The target is nucleoside 2-deoxyribosyltransferase from Pseudomonadota.

Target sequence: MSEQQRKPVVFIAGPMTGYHNFNREEFNAEARILEDRGFTVLNPAILPDGLRHDQYLQITLAMLAQADAVFLLNGWENSVGATREFDRADELGLLFLYQDWESVSIAVLRKRNPVVEVNHA

Starting minibinder: MTPEEFLELARRRGASEELERFREAADYALNSPDATYSDQAYVYDELERVYEALAASLGGEERKAARRASFMLAGLIGRRFKRRRRQ

The predicted pose of the binder on its target:
Amino acid sequence: MSEQQRKPVVFIAGPMTGYHNFNREEFNAEARILEDRGFTVLNPAILPDGLRHDQYLQITLAMLAQADAVFLLNGWENSVGATREFDRADELGLLFLYQDWESVSIAVLRKRNPVVEVNHA
Amino acid sequence: MTPEEFLELARRRGASEELERFREAADYALNSPDATYSDQAYVYDELERVYEALAASLGGEERKAARRASFMLAGLIGRRFKRRRRQ
């Protein structure tokens, strides 16, 4: 046995504030796709309403710290929260994936993180 | 920092060889009828090399801004690839 069996962990980052239903539909749709492709997904859209913005950020930055990669939704660059998460992911050396080129992003993730190919062995 | 500013900064700060390779890879992947998904993936590898070469001379907030700009550029390129593949 030469490969780890743990699925790679992907955190989804993207805009929430100012979007319809806090953009939960988009987060949930991408989470489903990533799960189907063999990743463990940390999806901030599961968090309940009613927290302060700083409480949400503390939670999502903690989720991010457990990830191997960050999946960027379209519009992330215009979101203060997602930009904070982007900067933190870069500090941590996480792999970045981008929504508009998902299939290429997944191939790059699998090339750069051999653990992703456990199901392949 | 905008994608355009990122490219100009890379040219000025000694990443011009990396930038030339990136431009050649992108031209091939976007314009060649023979281009494949591997050629598209290679464009992103070359963009990463541009960023790494530039980032060696940057610190703090400028490095973070350049990193974000490189991913904005990747998104613009990805939309171009998506458009091409629909045909």

All structures and binding outcomes described here came from a model, and none was measured.

The first round changed Met72 to Val in the binder's fourth helix, where the methionine lay against the target's loop residues Trp76 and Glu77. The swap was predicted to be beneficial, and this variant became the reference, the design on which further swaps were built and against which they were judged. Valine kept the same neighbors, so the contacts alone did not explain the gain. A short, branched side chain may cover that surface while giving up less freedom of movement than a flexible methionine.

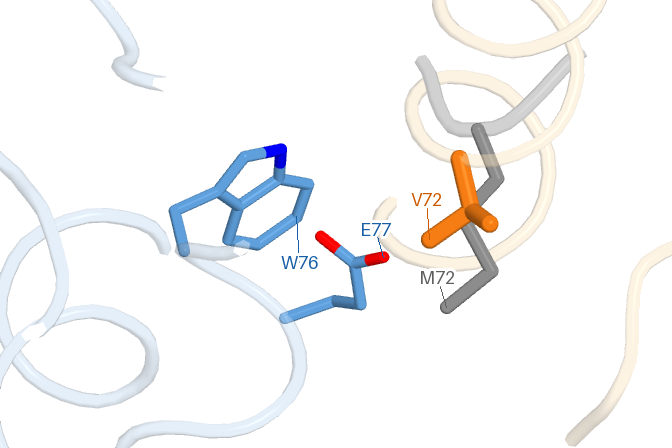
Met72 to Val beside target Trp76 and Glu77, with the old side chain in gray, the new one in orange and target residues in blue. Each close-up shows one of several predicted models, with close polar atoms joined by dashes; the text follows the consensus of the predictions, so the two can differ.

Round 2 changed Tyr44 to Leu in the third helix, where the tyrosine rested on target Trp101. The calculation favored the swap, and it was carried forward. Leucine reached target Tyr98 as well as Trp101. Nearby, binder Tyr37 met target Val104, binder Val43 met Trp101, and binder Asp45 regained its starting salt bridge with target Arg112. The smaller side chain probably let the whole helix settle closer.

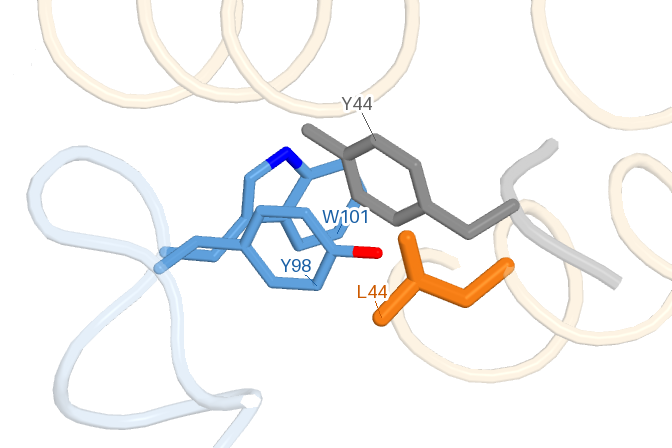
Tyr44 to Leu with target Tyr98 and Trp101.

Round 3 paired Gln40 to Arg with Arg68 to Tyr. The glutamine had touched target Trp101 and Val104, while the arginine lay along target Trp76, Thr83 and Phe86 and formed a salt bridge with Asp87. By the model, this variant was far less likely to bind, and it was dropped. It could not be placed reliably on the target. Either the lost salt bridge or the new charge beside a nonpolar patch could have been responsible.

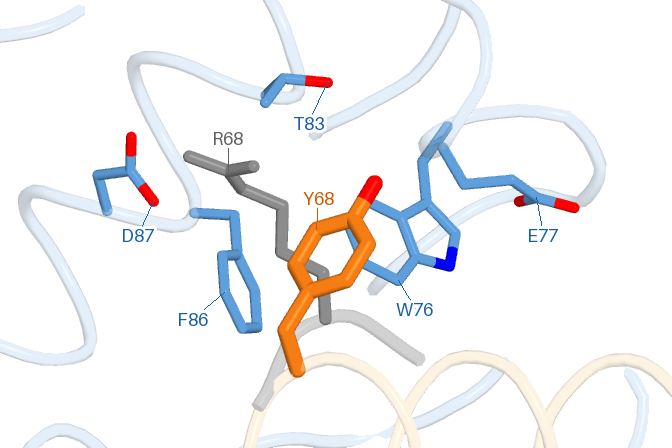
Arg68 to Tyr with target Trp76, Glu77, Thr83, Phe86 and Asp87.

In round 4 the swap was Gly75 to Glu, at a fourth-helix position that only grazed target Tyr98, Asp100 and Trp101. It was predicted to be neutral, so the reference kept its glycine. The glutamate touched target Asn74 and hydrogen-bonded to Trp76 and to the backbone of the target's own Gly75, but it also came near the like charge of Glu77. Binder Phe71 gained contact with target Leu72, while binder Arg79 no longer lay against target Asp100. The gains and costs may simply have cancelled.

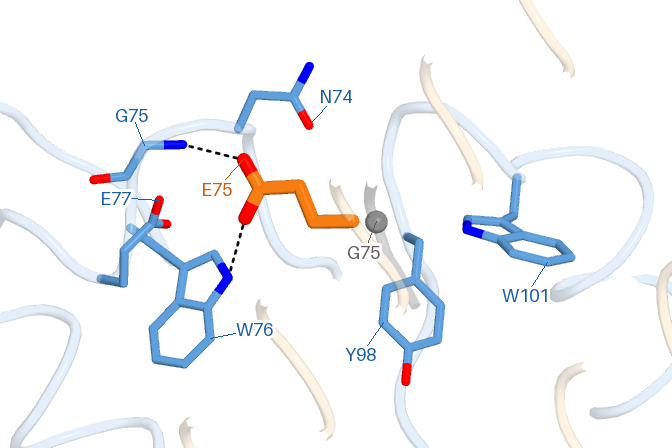
Gly75 to Glu with target Asn74, Gly75, Trp76, Glu77, Tyr98 and Trp101.

Round 5 changed Asp45 to Trp, replacing the third-helix partner of target Arg112. This was expected to hurt badly, and the reference stood. The model found no dependable arrangement for the complex. The salt bridge was necessarily gone, and a large ring may also have been hard to fit where a small, charged side chain had been.

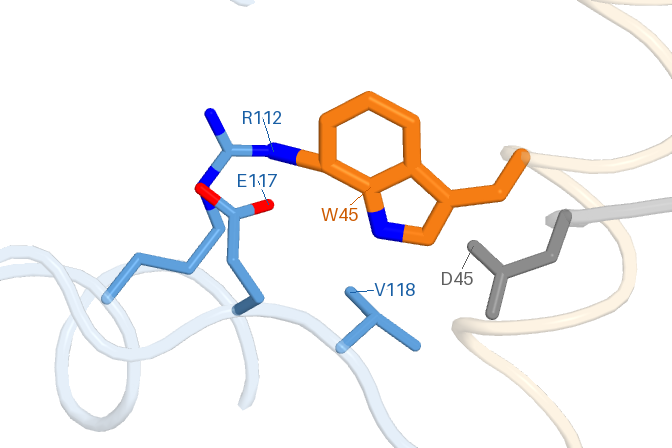
Asp45 to Trp with target Arg112, Glu117 and Val118.

Round 6 combined Phe71 to Val, Gly75 to Pro and Arg79 to Ser. The phenylalanine sat among the target's aromatic Trp76, Phe86, Phe96 and Tyr98, the glycine brushed the stretch from Tyr98 to Trp101, and the arginine paired with Asp100. The calculation strongly disfavored the set, which was discarded. Valine still reached the same rings and proline touched Tyr98, but serine hardly reached Asp100. The missing salt bridge was one plausible cause. Another was the proline, which lacks the backbone hydrogen that a helix needs for its regular hydrogen bonding.

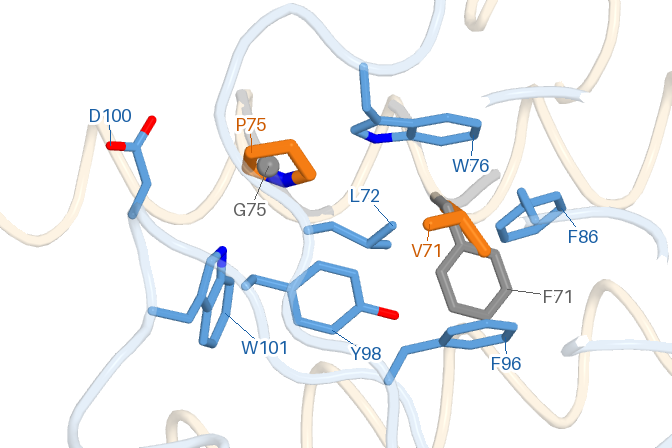
Phe71 to Val and Gly75 to Pro with target Leu72, Trp76, Phe86, Phe96, Tyr98, Asp100 and Trp101.

Round 7 brought Leu44 to Tyr, Arg67 to Tyr and Phe71 to Lys. The leucine had touched target Tyr98 and Trp101, the arginine lay on Phe86 and formed a salt bridge with Asp90, and the phenylalanine occupied the aromatic cluster. Together the swaps were predicted to be highly deleterious, and none was kept. No trustworthy complex emerged. Placing a charge among nonpolar rings is usually costly, but this variant also removed a salt bridge and reversed round 2, so the blame could not be assigned.

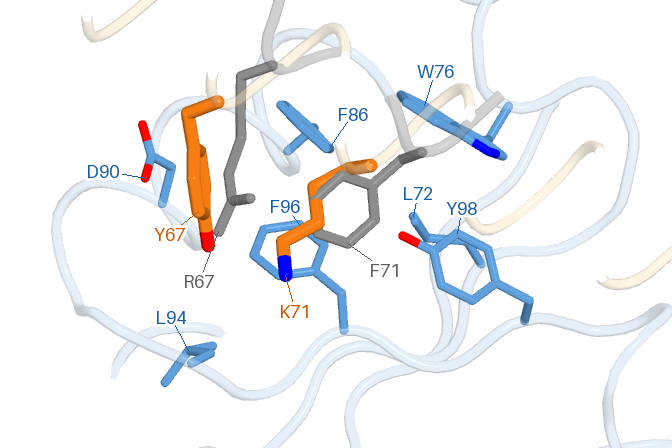
Phe71 to Lys and Arg67 to Tyr with target Leu72, Trp76, Phe86, Asp90, Leu94, Phe96 and Tyr98.

The swaps in round 8 were Lys64 to Glu and Gly75 to Ser. Both old residues made only light contact, the lysine with target Asp87 and Glu91, and the glycine with Tyr98, Asp100 and Trp101. The model rated the pair much less likely to bind, leaving the reference unchanged. The binder's position became uncertain. Since position 75 had tolerated the larger glutamate, the likelier culprit was the charge reversal at 64, facing acidic target residues, though it was not tested alone.

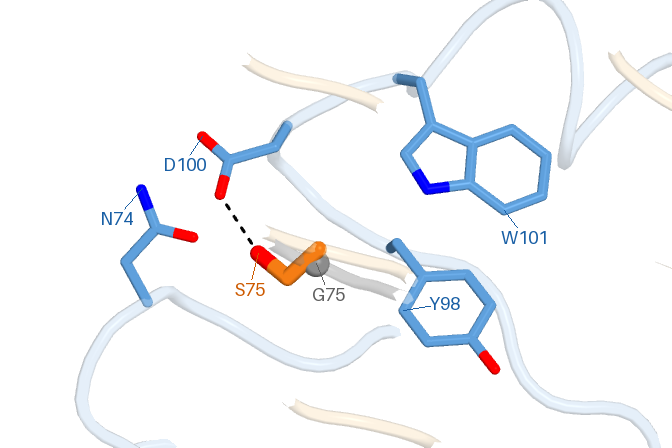
Gly75 to Ser with target Asn74, Tyr98, Asp100 and Trp101.

Round 9 changed only Arg68 to Ser, at the position that spanned target Trp76, Thr83 and Phe86 and paired with Asp87. A large loss in binding was predicted, and the arginine stayed. Serine just skimmed Trp76 and Phe86, and the salt bridge disappeared. Arginine apparently did two jobs here, covering the rings with its long side chain and meeting the acid with its charged tip. That would also fit round 3, where tyrosine offered bulk without charge.

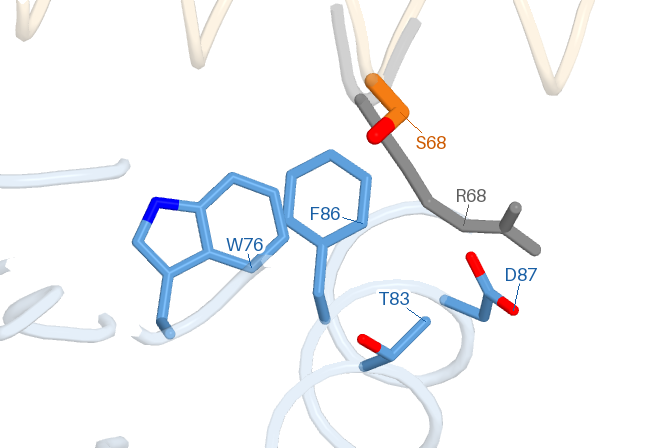
Arg68 to Ser with target Trp76, Thr83, Phe86 and Asp87.

Round 10 joined Tyr37 to Leu with Ser38 to Asp in the third helix. The tyrosine had rested on target Ser103 and Val104, and the serine had no lasting contact. The pair was expected to help and became the new reference. Leucine kept only Ser103, and the aspartate found no steady partner. Binder Gln40 gained a hydrogen bond to target Trp101, while binder Ala74 lost its backbone hydrogen bond to that residue and the salt bridge from binder Asp45 to target Arg112 lapsed. These contacts gave no clear reason for the gain, though they suggested that Asp45's bridge was not indispensable.

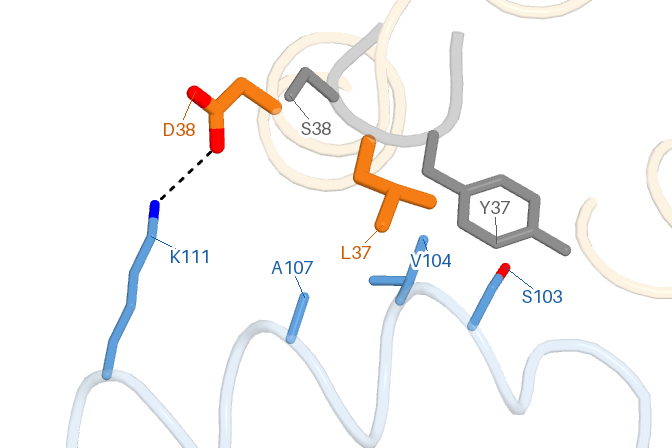
Tyr37 to Leu and Ser38 to Asp with target Ser103, Val104, Ala107 and Lys111.

In round 11 the swaps were Ala56 to Pro in the third helix and Arg84 to Leu in the fourth, where neither old residue had a steady target contact. The calculation disfavored them, and they were set aside. The new residues also stayed clear of the target, yet binder Gln40 lost its hydrogen bond to target Trp101 and binder Asp45 recovered its salt bridge. The effect was presumably indirect, perhaps through proline disturbing the binder's own fold.

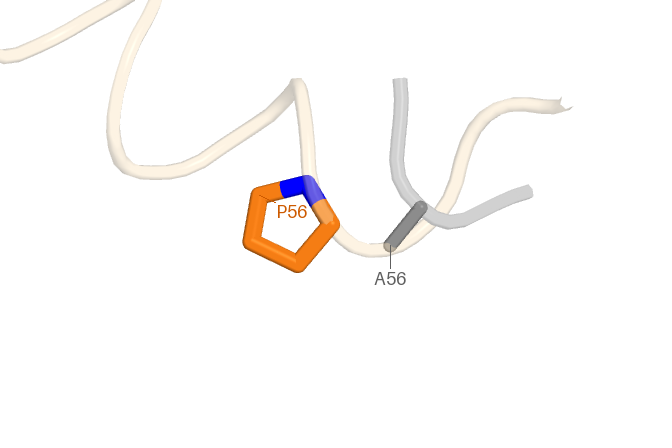
Ala56 to Pro, with no target residue near enough to be drawn.

Round 12 combined Gln40 to Leu, Phe71 to Ile and Gly75 to Glu. The glutamine had hydrogen-bonded to target Trp101 and touched Val104, the phenylalanine sat in the aromatic cluster, and the glycine grazed Tyr98. By the model, this variant was more likely to bind, and all three swaps entered the reference.

Leu40 now lay against target Val108, and Ile71 kept the phenylalanine's aromatic neighbors. Glu75 touched Tyr98, hydrogen-bonded to Trp76 and made a backbone hydrogen bond with Trp101, though it remained close to Glu77. Binder Leu37 met target Lys111, and binder Ala41 and Asp45 both engaged Arg112, the latter through its salt bridge. Meanwhile binder Val43 left Trp101, and binder Leu44 and Ala74 left Tyr98. The third helix seemed to have shifted along the target helix that carries Val108 and Arg112. Glu75 alone had been neutral earlier, so the gain may have come from the other swaps or from the combination.

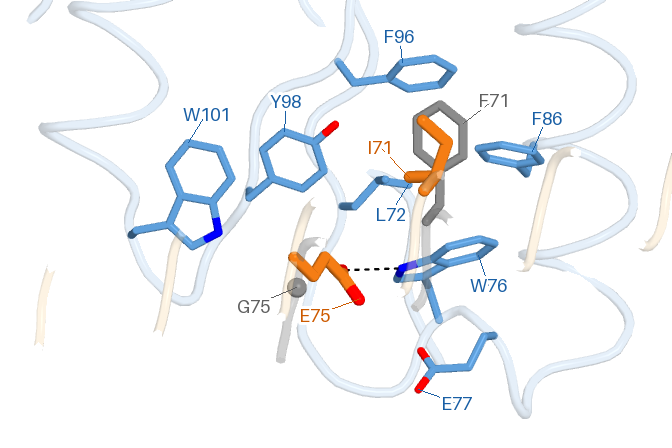
Phe71 to Ile and Gly75 to Glu with target Leu72, Trp76, Glu77, Phe86, Phe96, Tyr98 and Trp101.

Round 13 tried Leu37 to Ile and Ala41 to Phe, at the positions touching target Lys111 and Arg112, respectively. The pair was predicted to be strongly deleterious and was not adopted. Isoleucine touched Val104 instead, phenylalanine lay on Val108 and Lys111, and binder Leu40 lost its hold on Val108. The new ring may have wedged the helices apart, although the isoleucine could have contributed.

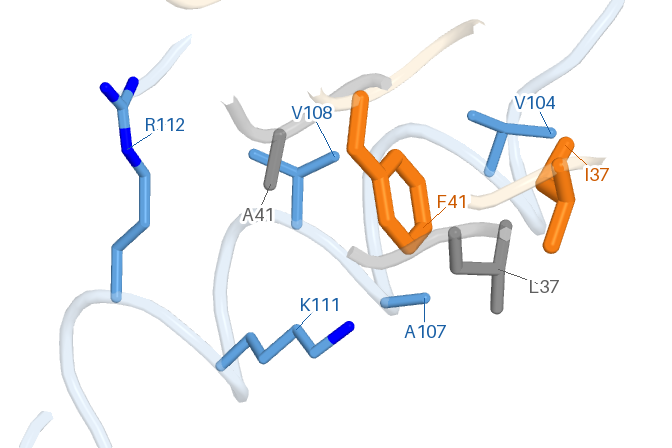
Ala41 to Phe and Leu37 to Ile with target Val104, Ala107, Val108, Lys111 and Arg112.

Round 14 made the swaps Arg67 to Ser, Ile71 to Trp and Gly78 to Ile. The arginine had engaged target Phe86 and Asp90, the isoleucine filled the aromatic cluster, and the glycine lay lightly against Trp101. These changes were expected to hurt severely, so the reference held. The model could not settle on a binding position. A salt bridge had been removed and bulk added at two sites, and any of these might have sufficed.

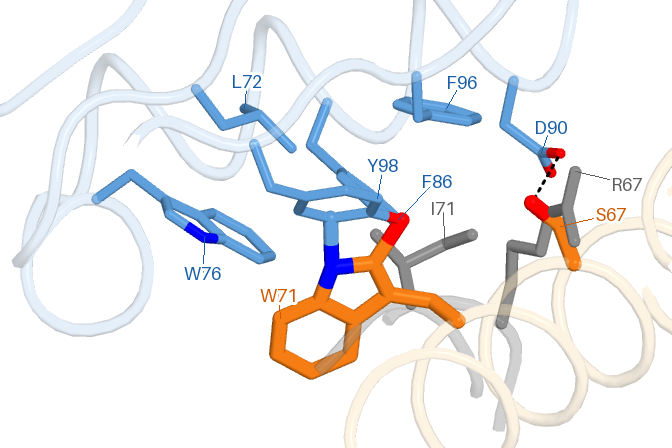
Ile71 to Trp and Arg67 to Ser with target Leu72, Trp76, Phe86, Asp90, Phe96 and Tyr98.

Round 15 changed Leu37 to Glu, Leu44 to Tyr and Asp45 to Glu. Leu37 had touched target Lys111, Leu44 by now only brushed Trp101, Val108 and Arg112, and Asp45 paired with Arg112. The set was heavily disfavored by the calculation and was dropped. No reliable complex was obtained, even though acids might seem well suited to this basic patch. Tyrosine at 44 may have crowded the helix, in keeping with round 2, but its share was not isolated.

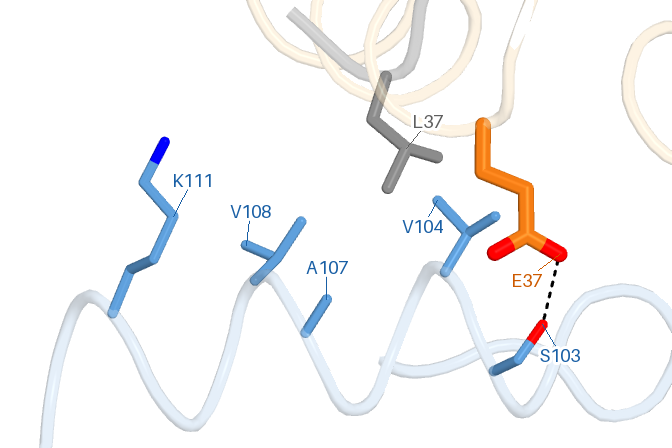
Leu37 to Glu with target Ser103, Val104, Ala107, Val108 and Lys111.

Round 16 combined Arg67 to Ala, Arg68 to Trp and Val72 to Ile. The arginines had both touched target Phe86 and paired with Asp90 and Asp87, respectively, while the valine lay on Trp76 and Glu77. The modelled likelihood of binding fell steeply, and the variant was discarded. Its placement was too uncertain to read contacts from. Losing both salt bridges probably mattered more than the modest enlargement at 72.

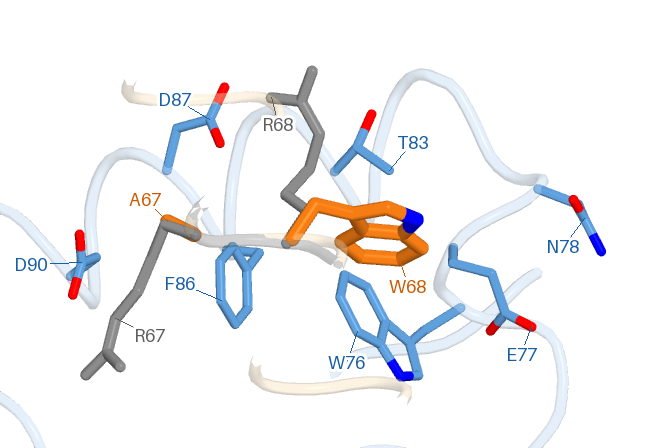
Arg68 to Trp and Arg67 to Ala, overlaid on the earlier design's pose, with target Trp76, Glu77, Asn78, Thr83, Phe86, Asp87 and Asp90.

In round 17, Arg67 to Tyr came with Glu75 to Ala. The arginine had engaged target Phe86 and Asp90, and the glutamate touched Tyr98 and hydrogen-bonded with Trp76 and Trp101. The prediction was sharply deleterious, and both original residues stayed. Again the model offered no credible complex. Earlier references had managed with glycine at 75, which cast more suspicion on the loss of Arg67, although the glutamate may have become more important since round 12.

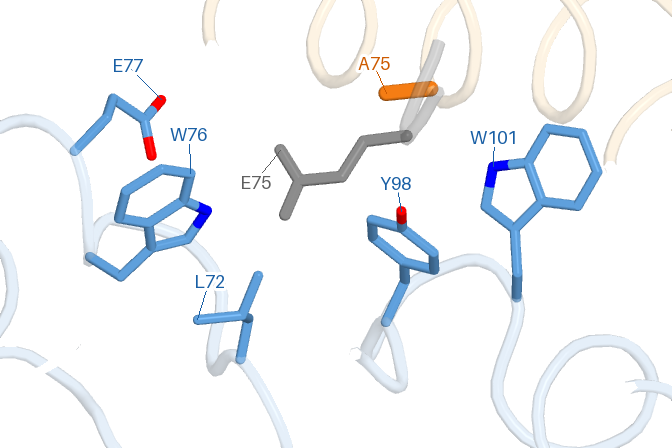
Glu75 to Ala with target Leu72, Trp76, Glu77, Tyr98 and Trp101.

Round 18 paired Arg68 to Val with Gly78 to Ile. The arginine had covered target Trp76, Thr83 and Phe86 while pairing with Asp87, and the glycine just reached Trp101. The calculation went strongly against the pair, and the reference remained. The binder had no well-defined place on the target. Like serine in round 9, valine lacked arginine's reach and charge, which could explain the result whatever the isoleucine did.

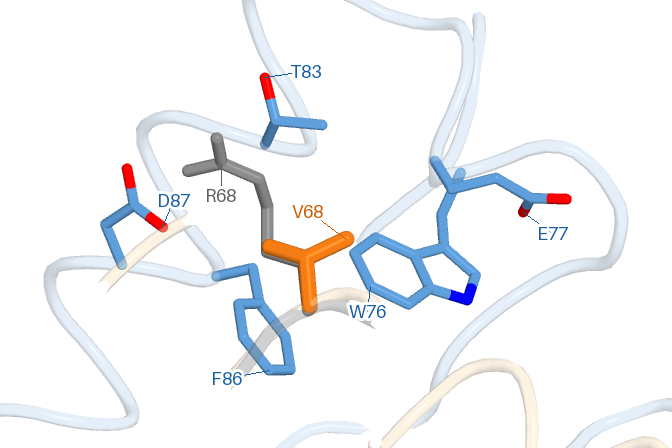
Arg68 to Val, overlaid on the earlier design's pose, with target Trp76, Glu77, Thr83, Phe86 and Asp87.

Round 19 changed Gly78 to Tyr alone, where the glycine made glancing contact with target Trp101. This was expected to hurt greatly, and the glycine was retained. The model could not position the variant with any certainty. Glycine's light contact probably reflected a close approach with little room for a side chain, a reading that also fit both variants carrying isoleucine there.

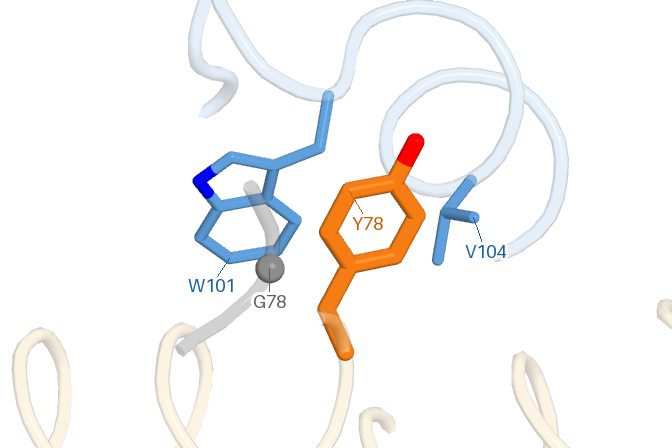
Gly78 to Tyr with target Trp101 and Val104.

The best design overall was the reference from round 12. It carried Tyr37 to Leu, Ser38 to Asp, Gln40 to Leu, Tyr44 to Leu, Phe71 to Ile, Met72 to Val and Gly75 to Glu. By the model, it was far more likely to bind than the starting design, and its interface was predicted with confidence.

Final minibinder: MTPEEFLELARRRGASEELERFREAADYALNSPDATLDDLAYVLDELERVYEALAASLGGEERKAARRASIVLAELIGRRFKRRRRQ

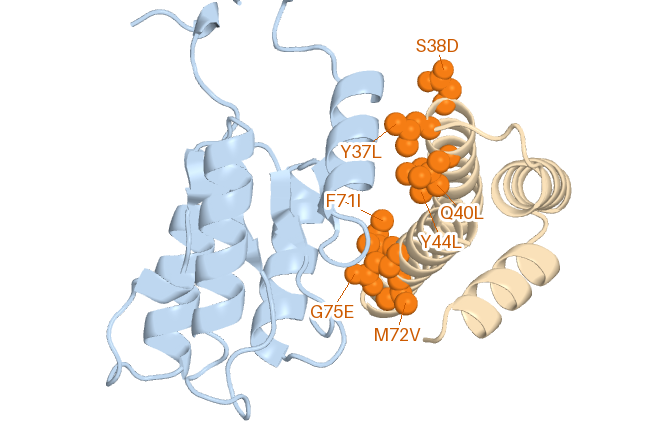
The final complex, with the target in pale blue, the binder in pale orange and the side chains that differ from the start as orange spheres.

Against this target, the predictions favor a binder whose fourth helix covers the aromatic cluster of Trp76, Phe86, Phe96 and Tyr98 and meets the surrounding acids with positive charge. Binder Arg68, reaching target Asp87, has the clearest support. Arg67 facing Asp90, Arg79 facing Asp100 and Lys64 near Asp87 also look worth keeping, though each was replaced only alongside other swaps. At the center, the model favors a nonpolar residue at 71, either isoleucine or phenylalanine, and valine over methionine at 72. Position 75 accepts a glutamate that hydrogen-bonds to target Trp76, and a glycine at 78 appears to leave room for target Trp101, which binder Lys82 also touches.

On the third helix, the predictions favor moderate nonpolar side chains, with leucine at 37, 40 and 44 and alanine at 41, facing the target surface from Trp101 to Arg112. Aspartates at 38 and 45 pair with target Lys111 and Arg112 in the final model. The calculations argue most directly against shortening Arg68 or placing large rings at 45 or 78, and they prefer leucine to tyrosine at 44. On the weaker evidence of combined swaps, they also discourage a ring at 41, lysine or tryptophan at 71, an acid at 64, and proline within the helices.